Design review of a minibinder against a bacterial repressor

The target is a repressor protein from the Terrabacteria group, or possibly one domain of it. Its site spans helices and loops, with basic side chains beside a patch of hydrophobic and polar ones.

Target sequence: MDELKAIRAKNKFTCEYMADHLNISKPFYWQIENGKRRLSYKMAVKIAKVFNLKPDDIFYEDFKNKD

Starting minibinder, 94 residues: SSKAKRLLKEALALVRKVKKEGLEGEDLEDELEDTAIEIVAEIKKEEKKDPSLKKLRKAMKDGGDKALYEGRKSGDIKKAARKFENFIKKLLAQ

Structure prediction before any mutation:
């Protein structure tokens, strides 16, 4: 997830900050950010809210071919 | 503490409810994930009133994810649900 990593870095948030705000473990967040774990739409919404964005602002490439 | 026990009993009830819904595969995985997040969020709310709950929140967050991961690794999401339930029961027995 290169776009997610870039947006997090621009906001100067650590992976730990993201995990804490999402109420998930740090390994769970790391797996999402690095494409090692399936991204549910509910999780995409939660992540986007951290940045005051919509899921498509971050995850467009991940969703454009989804059922 | 009595508040920690109440939160763990509520968490256990939520997981048991999810197990009874008849979900399978990705639907079950997503519902378990969402339930684990909700449980941590509820503990976090109570932690604002009682900072001693910080250890419970961290244990639930890290241990809950580990239990779900170990179950998912088997390819059997129902096993992940059982491991998550057993993890909560173990915390409650302390």

Initially, binder helix 2 sets acidic residues against target Arg38, Lys42 and Lys46, and also meets Asn23, Ile24 and Phe28. Binder helix 3 reaches from target Asp20 across Ser25 to Arg37. Every structure here, like every gain, loss or tie, is a computational estimate and not a measurement.

Grafting K44R onto the starting design, the first parent sequence, leaves its predicted grip on the target about the same. Binder Arg44 keeps the lysine's hydrogen bonds to target Asn23 and the Asp20 backbone. It adds a salt bridge to Asp20, but binder Lys61 loses its own, so the exchange may cancel out. The mutation is not kept.

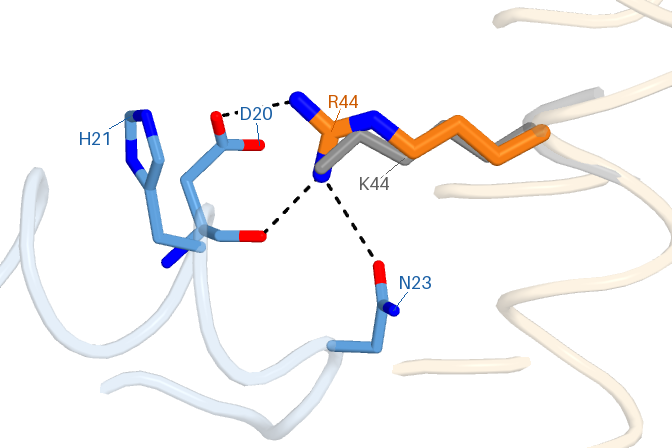
K44R, with the old side chain in gray, the new one in orange, and target Asp20, His21 and Asn23 in blue. The close-ups each come from a single predicted structure, whose polar contacts are dashed; the text follows the consensus of the predictions, so the two can differ.

With D30E+D65I, predicted affinity falls sharply. In the parent sequence, Asp30 pairs with target Arg38, while Asp65 hydrogen-bonds to target Ser25, rests against Phe28 and pairs with Arg37. The variant cannot be placed reliably. Isoleucine offers neither charge nor a hydrogen-bonding side chain, a plausible cost, though this step does not separate the mutations.

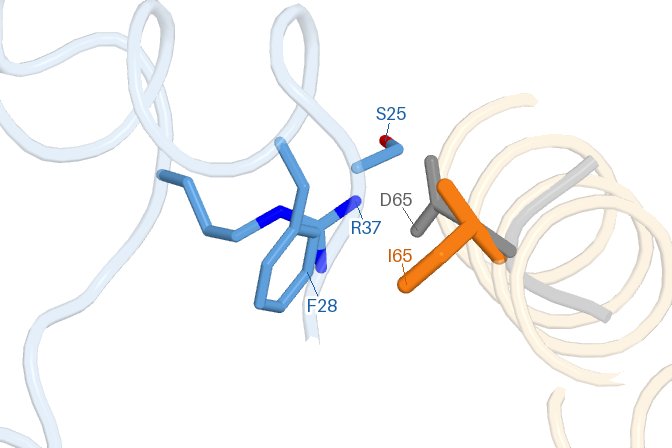
D65I beside target Ser25, Phe28 and Arg37.

The E26Y+E29Q+K44E variant is expected to be far less able to bind. Binder Tyr26 still lies against target Arg38 and Gln29 grazes it, but both salt bridges are gone. Binder Glu44 loses the hydrogen bonds to target Asp20 and Asn23. Weakening both ends of the interface together probably accounts for the drop.

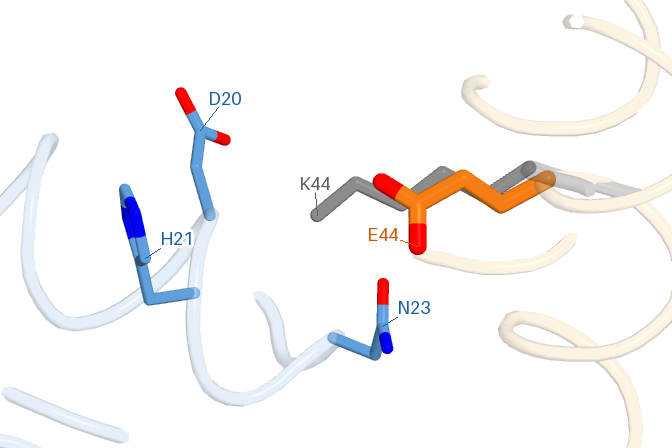
K44E with target Asp20, His21 and Asn23.

D34S+A41L in the binder weakens modelled binding. Binder Asp34 forms salt bridges with target Lys42 and Lys46, whereas the short, neutral serine only brushes Lys42. Binder Leu41 makes as little contact with target Asn23 as alanine does, so nothing appears to repay the lost charge pairing.

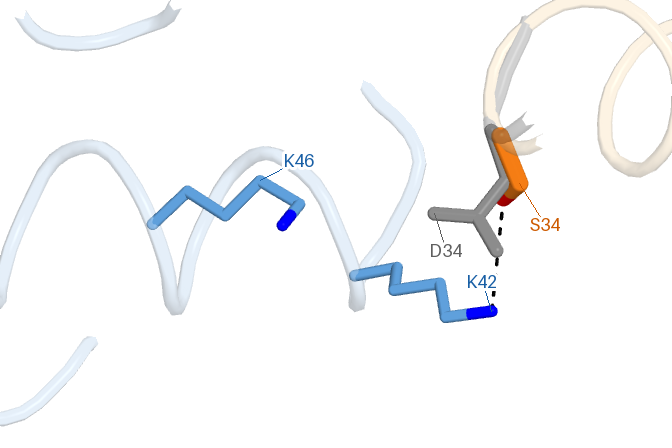
D34S near target Lys42 and Lys46.

The computed effect of E29R+A41S+D65Q is strongly unfavorable, and no dependable bound arrangement emerges. The parent sequence uses Glu29 and Asp65 to pair with target Arg38 and Arg37, respectively, while its Ala41 hardly reaches the target. Reversing one charge and removing the other would plausibly suit those arginines poorly.

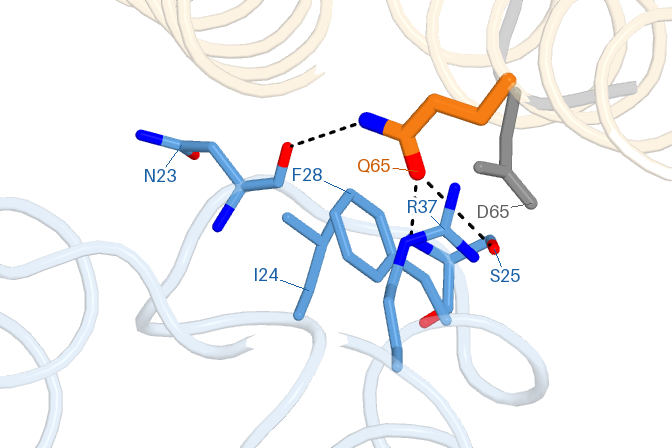
D65Q among target Asn23, Ile24, Ser25, Phe28 and Arg37.

D30E alone seems to hurt predicted binding. The longer binder side chain settles against target Ser40 instead of pairing with Arg38, and binder Glu26 also loses its hold on that arginine. Since the charge is unchanged, reach appears to matter here. The loss is smaller than with D30E+D65I, suggesting that the isoleucine does additional harm.

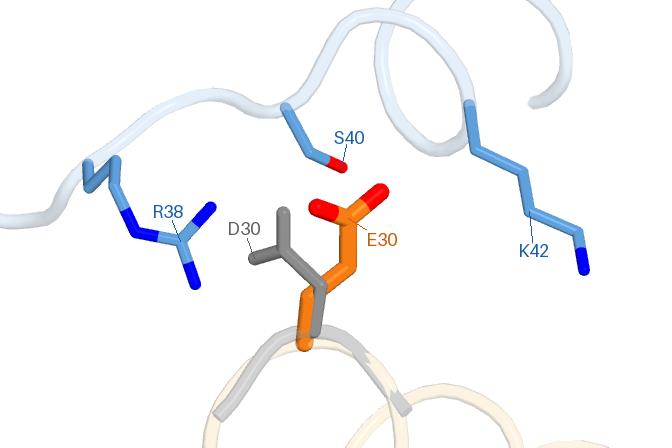
D30E with target Arg38, Ser40 and Lys42.

Adding D65S+R72Y to the parent sequence loosens its modelled grip. Binder Ser65 keeps the hydrogen bond to target Ser25 but gives up the packing against Ser25 and Phe28 and the salt bridge to Arg37. Binder Tyr72 rests on target Arg37, replacing a like charge. That change looks benign, which makes position 65 the likelier source of the loss.

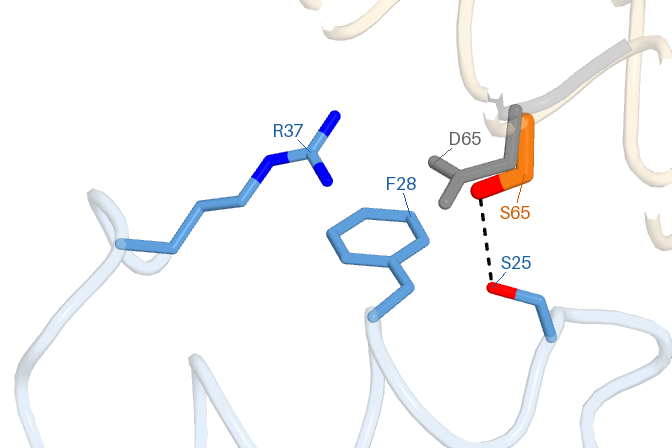
D65S beside target Ser25, Phe28 and Arg37.

With R57K, computed affinity stays roughly where it was. Neither arginine nor lysine at this binder helix 3 position holds a steady target contact in these models, and the positive charge is preserved. The parent sequence keeps Arg57.

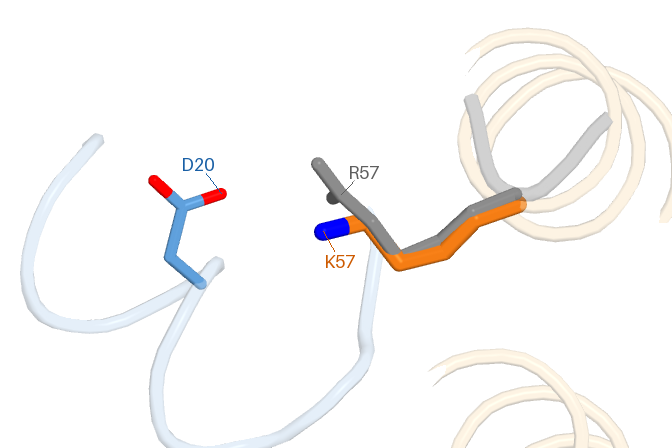
R57K shown with target Asp20.

E26Q+V40M is predicted to leave the binder much less able to bind. Glutamine removes the charge that pairs binder Glu26 with target Arg38, and methionine adds length where binder Val40 meets target Asn23. Crowding is possible, but without a trustworthy model of the complex, neither mutation can be singled out.

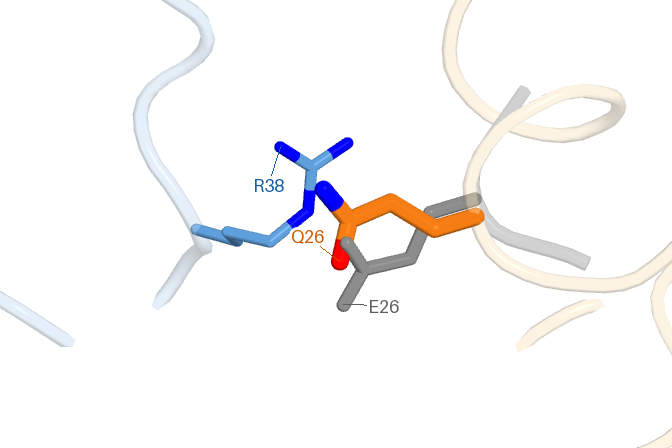
E26Q next to target Arg38.

E26L+D65L greatly weakens predicted binding, and the binder's placement is again uncertain. Two binder acids that pair with target Arg38 and Arg37 become hydrocarbon side chains. Leucine might pack against target Phe28, but it cannot replace the salt bridges or the side-chain hydrogen bond to Ser25. The starting design is still the parent sequence.

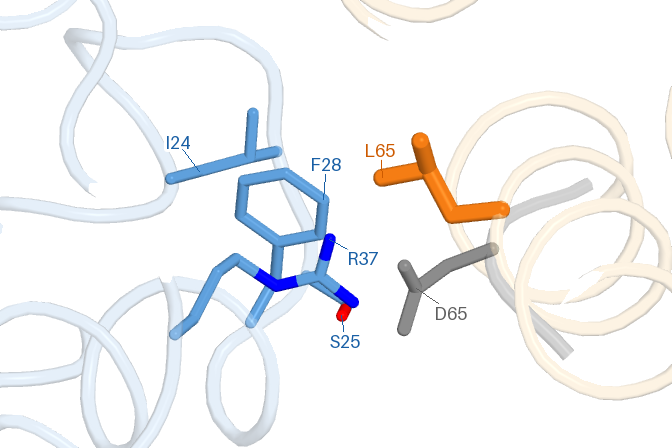
D65L with target Ile24, Ser25, Phe28 and Arg37.

The modelled effect of R72E is favorable for binding. Binder Arg72 holds a positive charge close to target Arg37, and glutamate turns that likely repulsion into a salt bridge. Binder Tyr69 also comes to rest on Arg37, and binder Glu33 on target Met43. As the only mutation in this step, R72E earns the credit, and it joins the parent sequence.

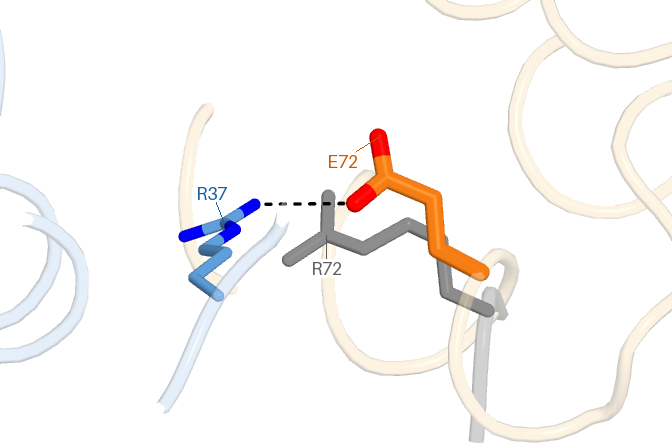
R72E beside target Arg37.

K19I+D34E appears to help computed binding, and both mutations are carried forward. Binder Glu34 keeps the aspartate's salt bridge to target Lys46, while binder position 19, in helix 1, has no lasting target contact either way. Elsewhere, binder Glu29 gains packing against target Arg38, and binder Glu72 against both Arg37 and Arg38. Binder Glu26 and Glu31 let go of target Arg38 and Lys42, respectively. These mixed changes do not clearly explain the gain.

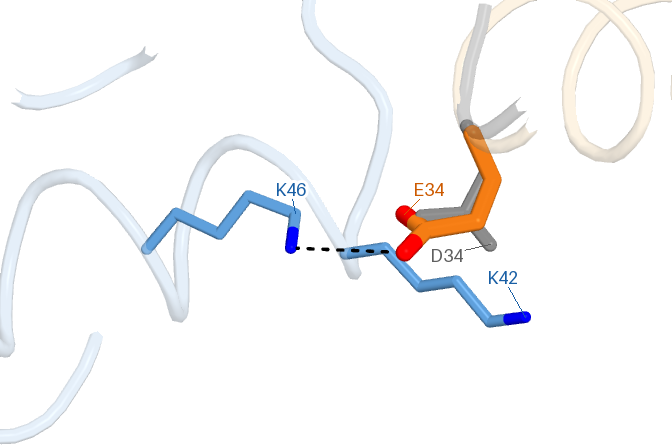
D34E near target Lys42 and Lys46.

Grafting L14K+V40A+I77M onto the parent sequence improves its predicted grip, and all three are kept. Binder Ala40 still packs against target Asn23, while binder positions 14 and 77, in helices 1 and 4, make no steady contact. Binder Glu26 regains target Arg38 as binder Glu72 releases it, and the salt bridge to target Asp20 passes from binder Lys61 to Lys44. The smaller alanine may let helix 2 settle better, but its contribution is not isolated.

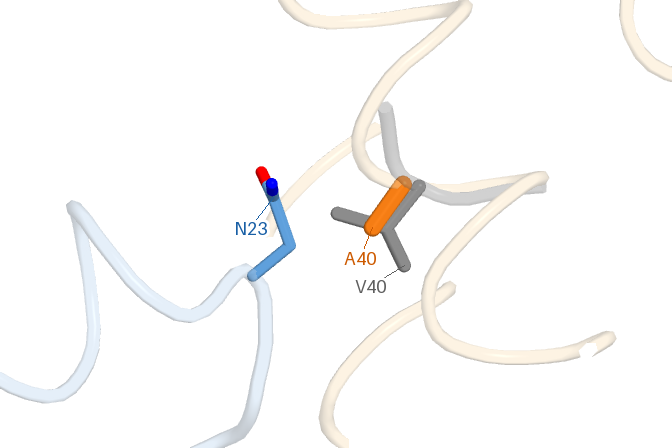
V40A next to target Asn23.

With A41V+K44Y+L68G, predicted affinity falls steeply and the binder shifts on the target. Binder Tyr44 loses the lysine's hydrogen bond and salt bridge to target Asp20, and the faint contacts of binder positions 41 and 68 disappear. Binder Lys61 also loses its bond to the target Ile24 backbone and its packing against Ser25. The missing anchor may be responsible, although glycine could also destabilize helix 3.

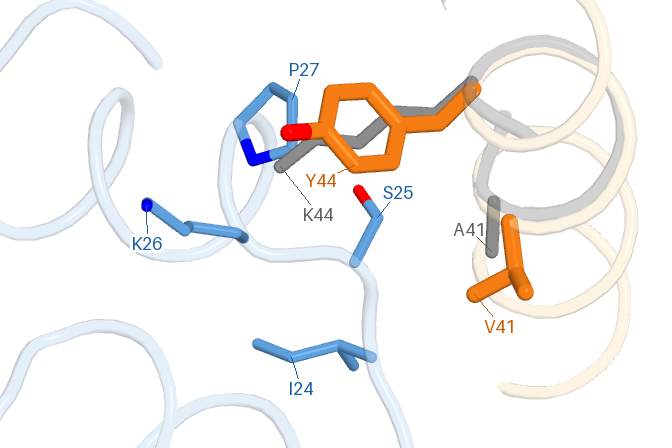
K44Y+A41V, with the old binder laid onto the new pose, near target Ile24, Ser25, Lys26 and Pro27.

The E29I+K61E+E72Y variant is expected to bind far less well, and it yields no reliable complex. It removes the binder's salt bridges from Glu29 to target Arg38 and from Glu72 to target Arg37. It also replaces binder Lys61, which lies along target Asn23, Ile24 and Ser25, with an acid that target Asp20 might repel. Any of these could contribute.

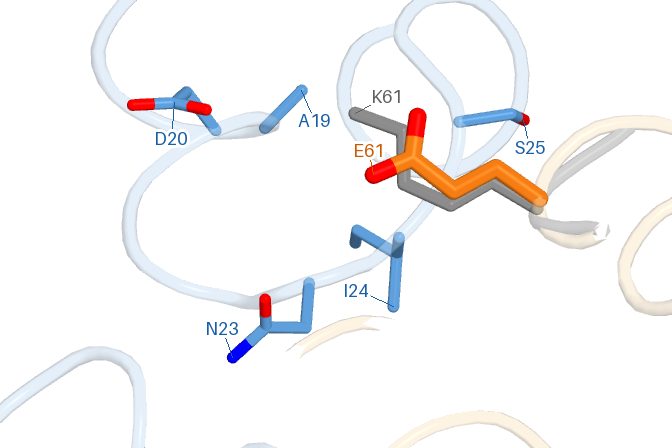
K61E, with the variant laid onto the earlier design's pose, near target Ala19, Asp20, Asn23, Ile24 and Ser25.

E33D+I37V+D65E severely weakens computed binding, leaving the bound position unresolved. In the parent sequence, Glu33 lies against target Phe28 and hydrogen-bonds to Ser40, Ile37 packs against target Ile24 and Lys46, and Asp65 links target Ser25 and Arg37. Each mutation keeps the chemistry but adds or removes one carbon, so side-chain length probably matters at one or more of these positions.

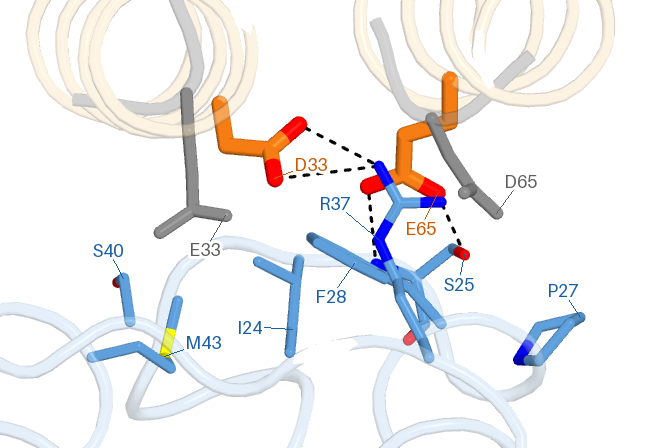
D65E+E33D among target Ile24, Ser25, Pro27, Phe28, Arg37, Ser40 and Met43.

The predicted effect of I37V alone is about neutral. Binder Val37 only skims target Ile24, Lys46 and their neighbors, so the isoleucine's closer packing seems dispensable. This points to E33D, D65E or the combination of mutations as the trouble in the previous step. The parent sequence retains Ile37.

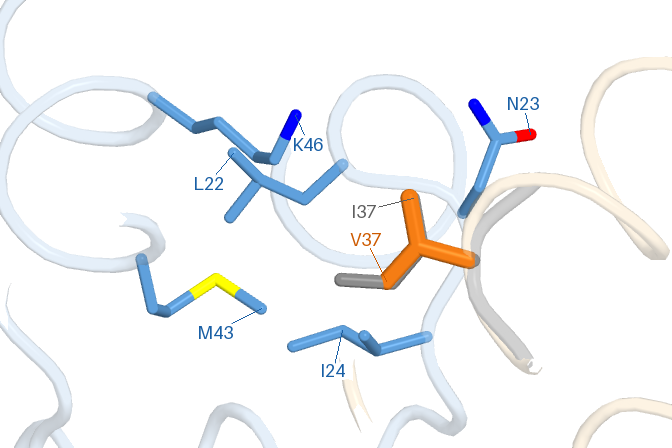
I37V with target Leu22, Asn23, Ile24, Met43 and Lys46.

E26L seems to matter little for modelled binding and is not adopted. Binder Leu26 loses the salt bridge to target Arg38 but still lies against it, and binder Glu29 and Asp30 may supply enough charge. This casts suspicion on the mutations that accompanied earlier changes at position 26, although those steps used a different parent sequence.

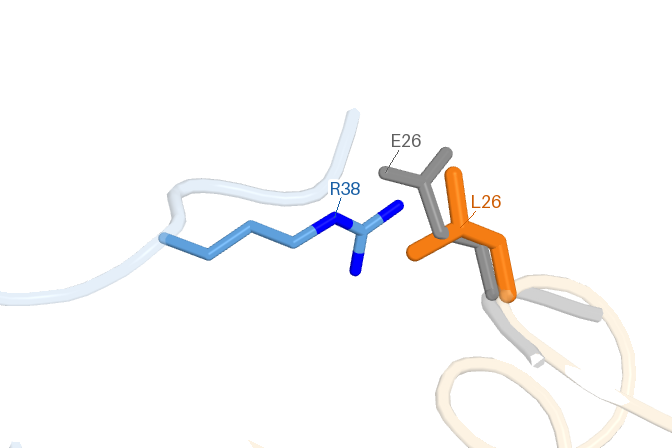
E26L beside target Arg38.

The best design carries L14K+K19I+D34E+V40A+R72E+I77M. It is predicted to bind far better than the start, with a confidently modelled interface.

Final sequence: SSKAKRLLKEALAKVRKVIKEGLEGEDLEDELEETAIEIAAEIKKEEKKDPSLKKLRKAMKDGGDKALYEGEKSGDMKKAARKFENFIKKLLAQ

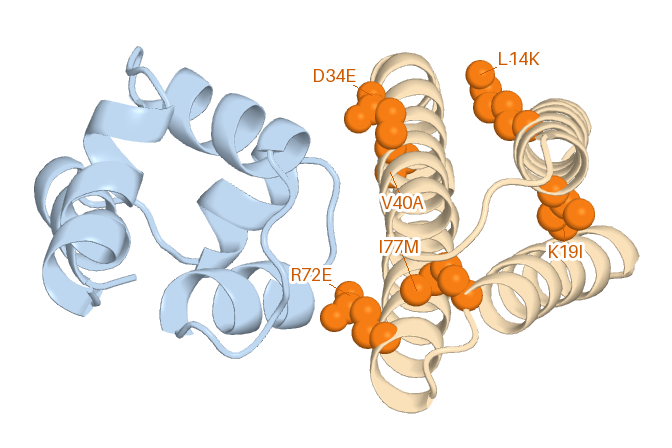
The final complex, with the target in pale blue, the binder in pale orange and side chains that differ from the start as orange spheres.

The predictions favor an acidic binder face opposite the target's basic residues. Target Arg37 is best served by binder Asp65 and Glu72, with Tyr69 packed alongside. Binder Asp65 also meets target Ser25 and Phe28, and every variant replacing it fares worse, though none changes it alone. Target Arg38 takes binder Glu26, Glu29 and Asp30, of which position 30 prefers aspartate to glutamate and position 26 tolerates leucine. Binder Glu33 meets target Phe28 and Ser40, and an acid at binder position 34 pairs with target Lys46.

Around target Asp20 and Asn23, the models favor long, basic binder side chains: Lys44, Lys61 and Arg57, the last of which bonds to both residues in the final design. Between these charged regions, modest nonpolar side chains suffice, with alanine at binder position 40 and isoleucine or valine at 37. The predictions argue against placing positive charge near target Arg37, removing several salt bridges at once, or treating aspartate and glutamate as interchangeable.